# A nanobody against a Pseudonocardia helix-turn-helix regulator

The target is a helix-turn-helix transcriptional regulator from Pseudonocardia, possibly just one domain of it. The site is mostly helical, with a short loop and a piece of strand alongside. The binder is a 113-residue nanobody. Every structure and outcome here is a computed prediction, with no experiment behind it.

Target sequence: MGRPDGVAHDGCPIARTSALLRDSWTVLVVRDLGDGLHRFDDLVAHLGISRTVLAGRLAELVAVGAVERVDYREPGSRRRQEYHLTAAGEELGPVLAAMGTWGRRHLPRALPRTGRARRLPSAPRTG

Starting nanobody: QVQLQESGGGLVQPGGSLRLSCAASGTPFGPFRVGWYRQAPGKERELVASISGRESIKYAESVEGRFTISRDNVKNTLYLQMNSLKPEDTAMYYCRDGWTGSWGQGTQVTVSS

In silico complex, binder last:
């Protein structure tokens, strides 16, 4: 029996972290939370992410303790919710910084649309 | 390689003012919060103020209204304007970049009559 997709490898911390961060939306959500975007609608607008996907990514981050949901109630007003990195979530900053450093050096930026064709992997498939 | 250099500390009388600076060299400040922390003798290091790249600001309750954090992204410098200083503000003040996890060496602030 193969393992279900998304199951973390309990014995390897890199595998557990990779399971959390394997989705690029999760990485970008953490970045934007660290940059000071705390309201659901602001994250939707800035990222262009669907509401359903964002809700799922935030719930996962809350479940592992990287993000906390903070509820406010103003007099005569509806409830207001913000999402904030916890101390543990703030420690993802250096992780993302390292990813960015490596990507800047080894993964070139996409060029403006001036004739760049779709790129295929250069290595042949083995299967 | 990032390096953070604090300056602006010193000895000041109660009610006085100081302006701390933290210059980043090598790598500019990232999108995460940059902030000032302080550690008084016998106490844990605590957050004083932090500011994100989008200028979302947090202050410790003990300094709100008296301290003002700002950043200059052209100079890659973080500032802390400290007014109405009290003896309780005496501490070593450290700059931290949340993106890289780097700390400065610290600058001493002493408030004494």
């Amino acid at each position: 029996m193969g393992r279900p997709d998304g199951v973390a490898h309990d014995g390897c911390p890199i595998a557990r972290t990779s399971a959390l961060l394997r989705d690029s939306w999760t990485v970008l959500v953490v970045r934007d939370l660290g940059d000071g975007l705390h309201r659901f609608d602001d994250l939707v607008a800035h990222l262009g992410i669907s509401r359903t996907v964002l809700a799922g990514r935030l719930a996962e981050l809350v479940a592992v303790g990287a993000v906390e949901r903070v509820d406010y109630r103003e007099p005569g007003s509806r409830r207001r919710q913000e999402y904030h990195l916890t101390a543990a979530g703030e420690e993802l900053g250096p992780v993302l910084a390292a990813m960015g450093t490596w990507g800047r050096r080894h993964l070139p930026r996409a060029l403006p649309r001036t004739g760049r064709a779709r790129r295929l992997p250069s290595a042949p498939r083995t299967g | 390689q990032v390096q953070l250099q604090e300056s602006g500390g010193g000895l000041v009388q109660p009610g006085g003012s100081l302006r701390l600076s933290c210059a980043a060299s090598g790598t500019p400040f990232g999108p995460f919060r940059v902030g000032w922390y302080r550690q008084a003798p016998g106490k844990e290091r605590e957050l004083v103020a932090s500011i994100s790249g989008r200028e979302s600001i947090k202050y410790a309750e003990s300094v709100e209204g008296r301290f003002t954090i700002s950043r200059d992204n052209v100079k890659n410098t973080l500032y802390l304007q400290m007014n109405s200083l009290k003896p309780e503000d005496t501490a070593m003040y450290y700059c931290r970049d949340g993106w890289t996890g780097s700390w400065g060496q610290g600058t001493q602030v002493t408030v004494s009559s």

Numbering runs sequentially along each chain and follows no antibody scheme. At the start, the nanobody's CDR1 sets Phe32 between the target helices bearing Val30 and Glu90. CDR2 gathers around target Asp35, and Trp99 of CDR3 lies against target Gly93, Leu96 and Ala97. Each round mutates the nanobody and compares the variant with the working design, the best one so far.

## CDR2 and the surroundings of target Asp35

Round 1 pairs S52N with R54H. Ser52 hydrogen-bonds to the backbone of target Asp35, while Arg54 forms a salt bridge with that aspartate, rests on target Leu37 and hydrogen-bonds to target His46. Predicted binding is far worse than that of the starting design, which stays in place. The variant cannot be placed reliably. Histidine is shorter than arginine and mostly uncharged, so a lost salt bridge is plausible, though Asn52 may share the blame.

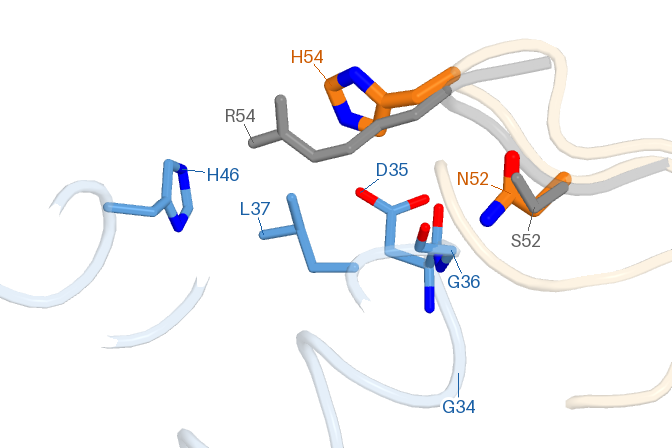
R54H and S52N laid onto the earlier pose near target Asp35, Leu37 and His46, with old side chains gray, new ones orange and target residues blue. In every panel, a dashed line is a polar contact in that particular model; the description keeps to bonds found in a majority of the models.

Round 2 brings G53A and G98N. The backbone of Gly53 hydrogen-bonds to target Asp35, and Gly98 in CDR3 only grazes target Glu90, Gly93 and Pro94. The nanobody is now predicted to bind more readily, and this becomes the working design. Ala53 merely brushes Asp35 and Pro31 no longer packs there, but Asn98 hydrogen-bonds to Glu90. The nanobody's Arg33 also gains a salt bridge to Glu90, and its Ser56 a hydrogen bond to target His38. Engaging Glu90 probably helps, although neither mutation is tested alone.

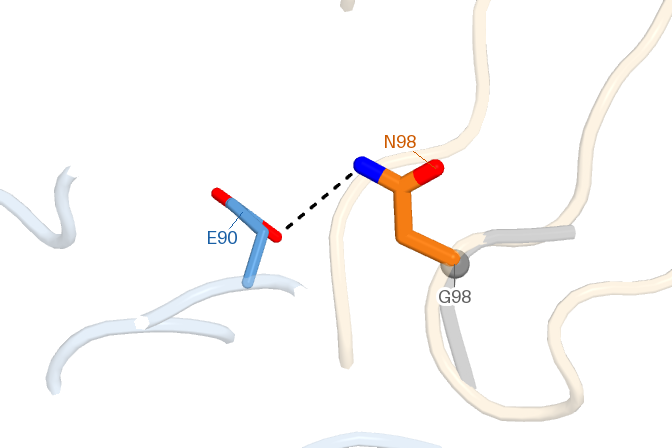
G98N beside target Glu90.

Round 3 tries S52I, removing the serine that bonds to the backbone of target Asp35. The computed verdict is strongly destabilizing for binding, and Ser52 stays. No convincing pose emerges. Isoleucine is bulkier and has no hydroxyl, and this version of the interface apparently cannot make up for the exchange.

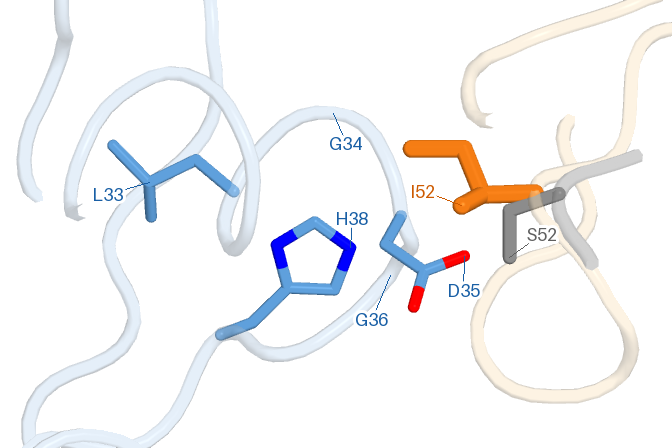
S52I laid onto the earlier pose beside target Gly34, Asp35 and Gly36.

Round 4 combines P31L in CDR1 with A53R. Pro31 lightly touches target Gly34 and Asp35, and Ala53 lightly touches Asp35. The pair makes the modelled nanobody much less sticky and is dropped. There is no dependable pose to inspect. Losing proline could loosen CDR1, or arginine could be hard to accommodate; this round cannot distinguish the two.

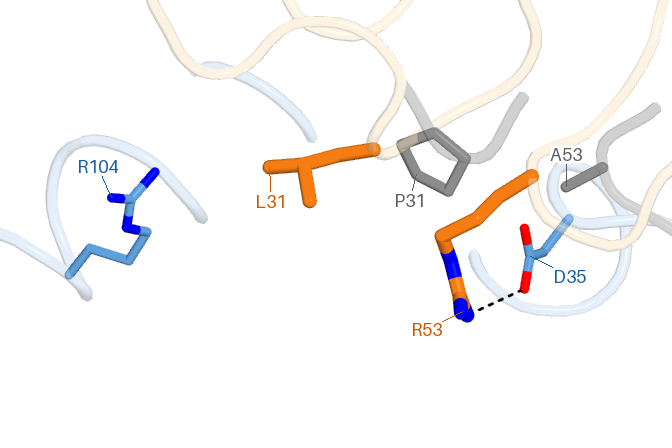
P31L and A53R with target Asp35 and Arg104.

Round 5 makes S56R, replacing the serine that hydrogen-bonds to target His38. The variant looks like a worse binder in the prediction and is set aside. Arg56 only skims target Gly36 and Leu37, and the pose shifts. Ala53 gains a backbone hydrogen bond to Asp35, but Arg54 loses its own, and Arg33 and Asn98 both lose their bonds to target Glu90. The long side chain seems to displace the nanobody, with costs well beyond CDR2.

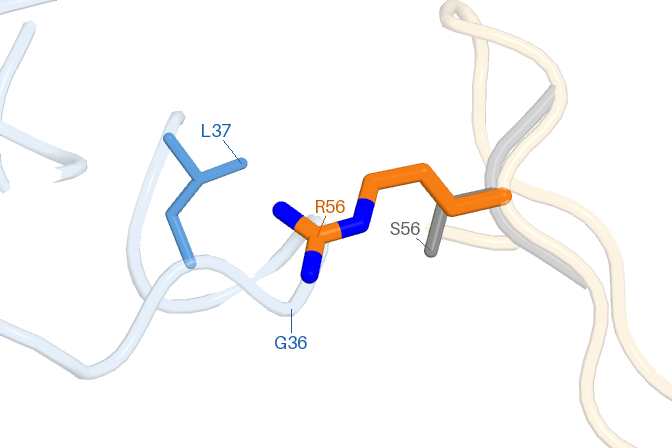
S56R near target Gly36 and Leu37, with the old binder laid onto the new pose.

Round 6 takes A53R by itself, where alanine has only a glancing contact with target Asp35. It is predicted to benefit binding and joins the working design. Arg53 forms a salt bridge with Asp35, so the likely gain is another positive charge within reach of that carboxylate. This also points to P31L, alone or in combination, as the trouble in round 4.

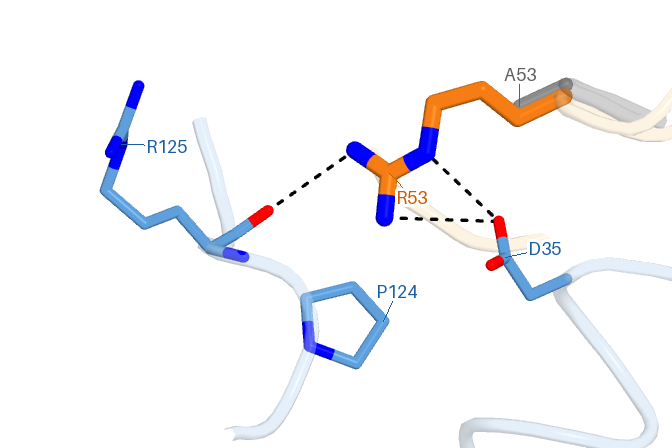
A53R with target Asp35, Pro124 and Arg125.

## The pocket between the helices and its rim

Round 7 joins F32W to S52I. Phe32 sits in a pocket made by target Val30, Arg31, Gly34, Leu85, Glu90 and Gly93, and Ser52 still bonds to the backbone of target Asp35. Predicted binding is on par with the working design, so neither mutation is kept. Trp32 also reaches target Leu92 and hydrogen-bonds to the backbone of Arg31, while Ile52 packs against Asp35. The nanobody's Glu55 meets target Gly36 and takes over the His38 hydrogen bond from Ser56, but Lys58 leaves target His84 and Trp99 leaves Gly93. Gains and losses appear to cancel. Unlike in round 3, Ile52 is tolerated, perhaps because Trp32 or Arg53 supports it.

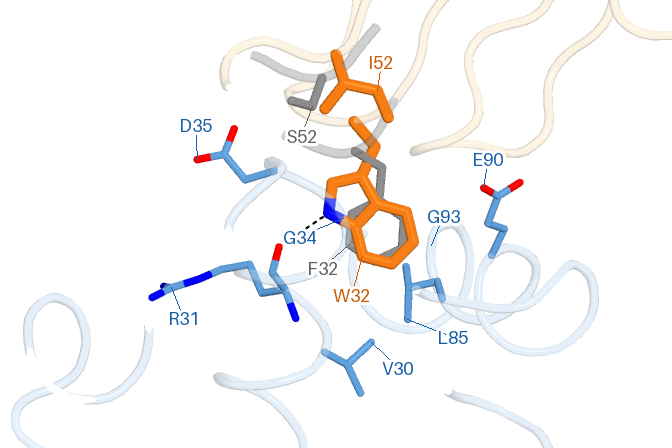
F32W and S52I with target Val30, Arg31, Gly34, Asp35, Leu85, Glu90 and Gly93.

Round 8 tests R54Q with W99L. Arg54 holds target Asp35 by a salt bridge and a backbone hydrogen bond, lies along target Gly36 and Leu37, and bonds to His46. Trp99 covers target Gly93, Leu96 and Ala97. The nanobody is now expected to bind far less readily, and both original residues stay. Its position on the target is unresolved. Glutamine gives up the charge and leucine much of the hydrophobic surface, and either loss could be responsible.

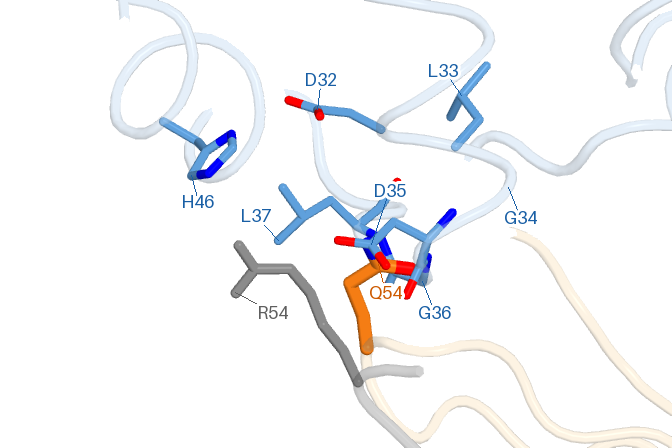
R54Q laid onto the earlier pose near target Asp35, Gly36, Leu37 and His46.

Round 9 introduces F32L and S52Q, again altering the ring in the pocket and the serine bonded to target Asp35. The prediction is severely destabilizing for binding, so the working design stands. No trustworthy pose is found. Leucine probably underfills a space that accepts both phenylalanine and tryptophan, though the longer glutamine at 52 may also interfere.

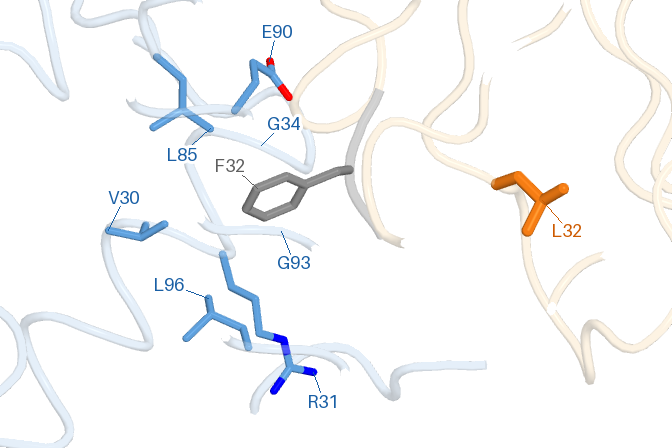
F32L laid onto the earlier pose among target Val30, Arg31, Gly34, Leu85, Glu90, Gly93 and Leu96.

Round 10 makes P31L, F32I and N98P. In the working design, Pro31 has a backbone hydrogen bond with target Asp35, Phe32 fills the pocket and Asn98 bonds to target Glu90. The modelled nanobody becomes far less sticky, and the mutations are discarded. In a shifted pose, Leu31 makes no lasting contact, Ile32 just brushes target Gly34 and Asp35, and Pro98 grazes target Pro94. Trp99 moves from target Ala97 toward Val30 and Gly34, Arg33 bonds to the Gly34 backbone, and Lys58 leaves target His84. It seems that position 32 vacates the pocket and the loops resettle, but no single mutation can be blamed.

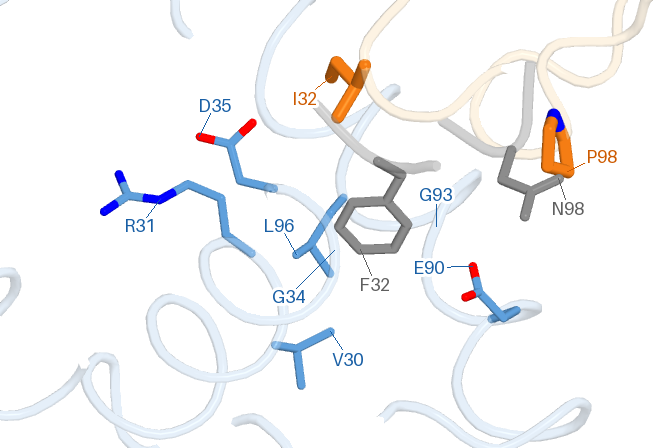
F32I and N98P with target Val30, Arg31, Gly34, Asp35, Glu90, Gly93 and Leu96.

Round 11 pairs S56P with N98D, changing the hydrogen-bond partners of target His38 and Glu90, respectively. The variant looks like a much worse binder in the model and is not adopted. It has no reliable pose. Aspartate would put a negative charge beside Glu90, which should repel it, while proline removes a hydroxyl and constrains the CDR2 backbone.

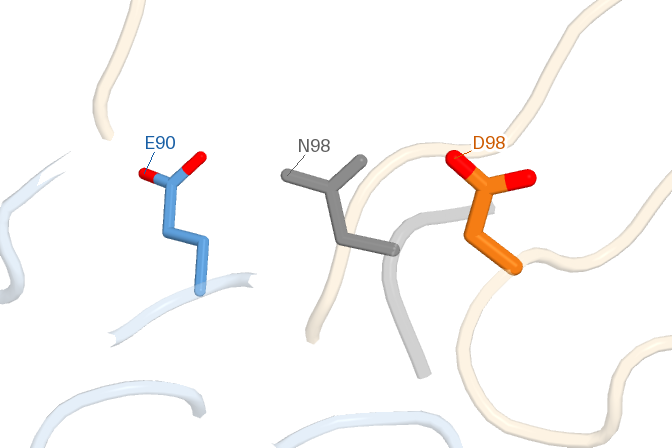
N98D beside target Glu90.

Round 12 revisits F32W and S52I, adding T100N. Phe32 occupies the pocket, Ser52 bonds to target Asp35, and Thr100 in CDR3 only skims target Pro94. Together the mutations are predicted to be beneficial, and all three enter the working design. Trp32 again bonds to the backbone of target Arg31 and now reaches Leu96 as well as Leu92. Ile52 packs on Asp35, Glu55 replaces Ser56 at target His38, and the Lys58 and Trp99 contacts lost in round 7 are lost again. T100N is the only difference from that round, so it tips the balance in this setting. Yet Asn100 only grazes target Pro94 and Ala97, which does not explain the gain.

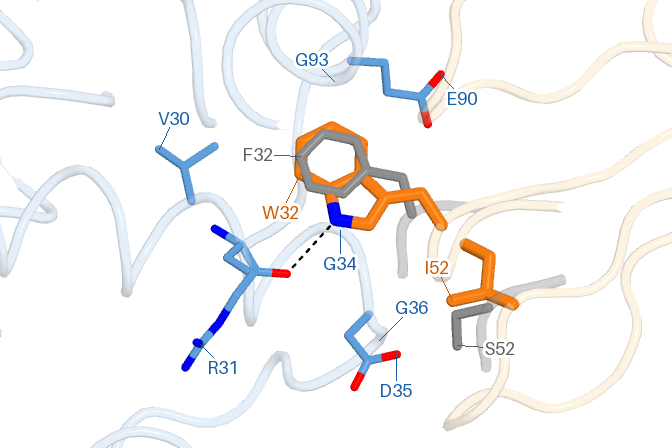
F32W and S52I with target Val30, Arg31, Gly34, Asp35, Gly36, Glu90 and Gly93.

Round 13 tries W32L and G101V. Trp32 spans the pocket from target Val30 to Leu96, whereas Gly101 scarcely meets target Pro94. Computed binding is far worse than that of the working design, which is retained. The variant finds no well-defined pose. As in rounds 9 and 10, an aliphatic residue at 32 probably fills the pocket poorly, though valine could also strain CDR3 where glycine allowed freedom.

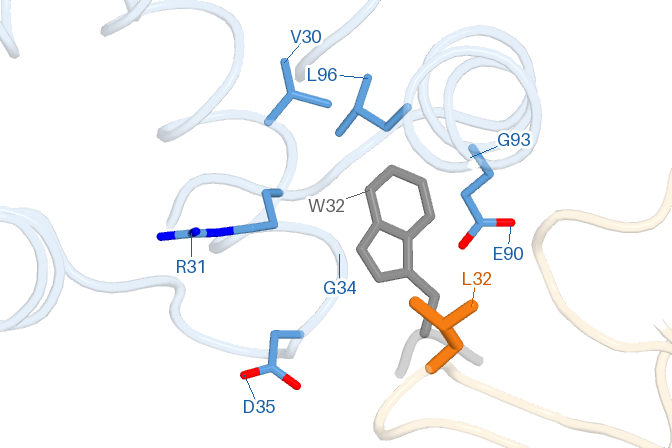
W32L laid onto the earlier pose among target Val30, Arg31, Gly34, Glu90, Gly93 and Leu96.

## The polar flanks at target His38 and Glu90

Round 14 makes E55D and N98A. Glu55 packs against target His38 and hydrogen-bonds to it, and Asn98 hydrogen-bonds to target Glu90. The nanobody is now predicted to bind more readily, and both mutations are carried forward. The shorter Asp55 keeps the His38 bond. Ala98 packs against Glu90, as does Arg33, and the nanobody's Arg96 gains a salt bridge to it. A small residue at 98 may let the arginines close in on the glutamate, making asparagine's hydrogen bond dispensable, but E55D may contribute too.

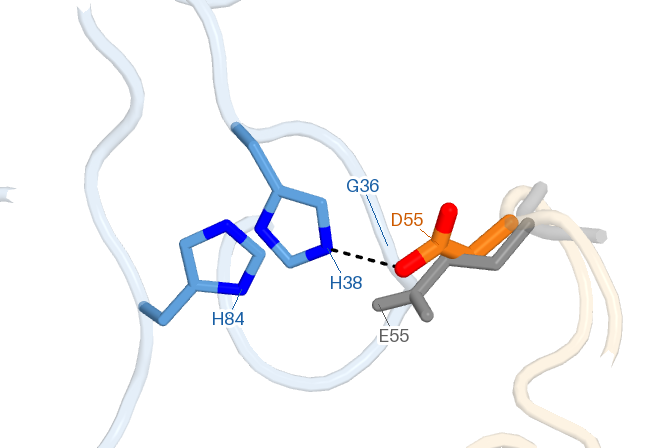
E55D with target Gly36, His38 and His84.

Round 15 combines D55P, R96S and G101Y. Asp55 bonds to target His38, Arg96 pairs with target Glu90, and Gly101 lies just within reach of target Pro94. The computed effect on binding is strongly destabilizing, and none is kept. No credible pose results. Proline and serine cannot reproduce the charged contacts on the two flanks, and tyrosine adds considerable bulk to CDR3; their effects cannot be separated.

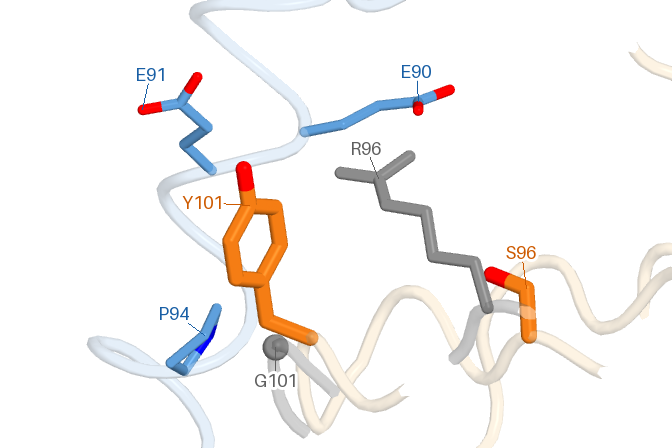
G101Y and R96S near target Glu90, Glu91 and Pro94.

Round 16 tests I52L and D55L. Ile52 lies against target Asp35, and Asp55 bonds to target His38. These leave the modelled nanobody much less sticky, so the working design is unchanged. Leu52 only brushes target Gly34, Asp35 and Gly36, and Leu55 has no persistent contact. Arg53 gains a hydrogen bond to the Asp35 backbone, but Arg54 loses its own, and Arg33 lets go of target Glu90. Leucine cannot supply the His38 bond, and its different branching at 52 may unsettle CDR2.

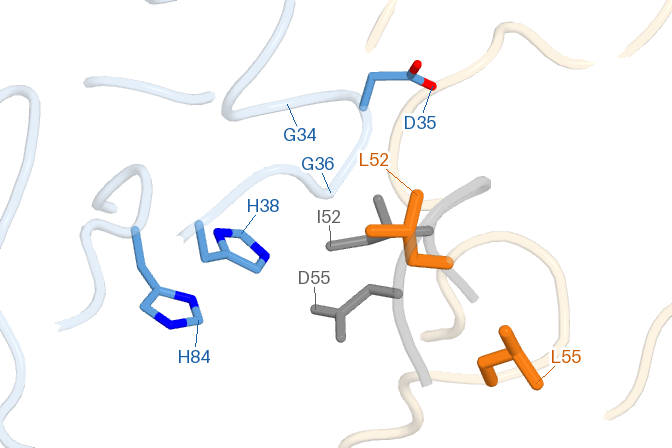
I52L and D55L with target Gly34, Asp35, Gly36, His38 and His84.

Round 17 makes R54G, D55W and A98P. Arg54 grips target Asp35 and lies along Gly36 and Leu37, Asp55 bonds to target His38, and Ala98 rests on target Glu90. The variant looks like a far worse binder in the prediction and is rejected. It cannot be docked with confidence. Glycine forfeits the salt bridge, tryptophan replaces a small acid with a large ring, and proline restricts CDR3, so several causes are plausible.

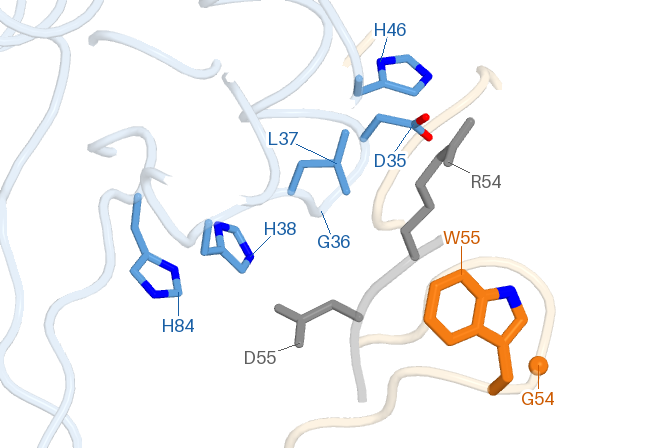
D55W and R54G laid onto the earlier pose near target Asp35, Gly36, Leu37, His38 and His46.

## The interface as a whole

The best design is the one from round 14, which differs from the start by F32W, S52I, G53R, E55D, G98A and T100N. It is predicted to bind far better than the starting nanobody, and its interface is modelled with confidence.

Final nanobody: QVQLQESGGGLVQPGGSLRLSCAASGTPFGPWRVGWYRQAPGKERELVASIIRRDSIKYAESVEGRFTISRDNVKNTLYLQMNSLKPEDTAMYYCRDAWNGSWGQGTQVTVSS

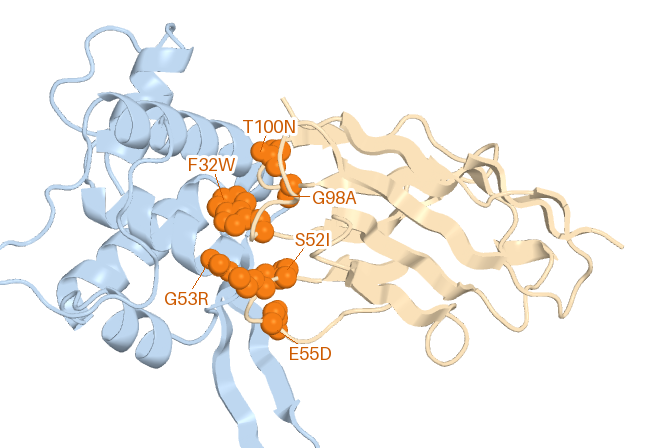
The whole final complex, with the target pale blue, the nanobody pale orange and side chains that differ from the start as orange spheres.

The predictions favor a hydrophobic center flanked by charge pairs. At the center, nanobody position 32 calls for a large aromatic residue. Tryptophan reaches the most of the pocket between the target's helices and bonds to the backbone of target Arg31, while the nanobody's Trp99 covers target Leu96 and Ala97 nearby.

On the flanks, the predictions favor arginines at 53 and 54 for target Asp35, and at 33 and 96 for target Glu90, with a small alanine at 98. An acidic residue at 55 suits target His38. Position 52 depends on its setting: serine serves early on, and isoleucine is accepted with Trp32 and Arg53 present. Asn100 helps in that same setting, for reasons the contacts leave open.

The predictions argue against arginine at 56, and against isoleucine at 52 without that support. They also disfavor leucine at 31, aliphatic residues at 32, losing Arg54, nonpolar residues at 55, aspartate or proline at 98, and bulk at 101. Those changes appear only alongside other mutations, so each is a caution rather than a firm rule.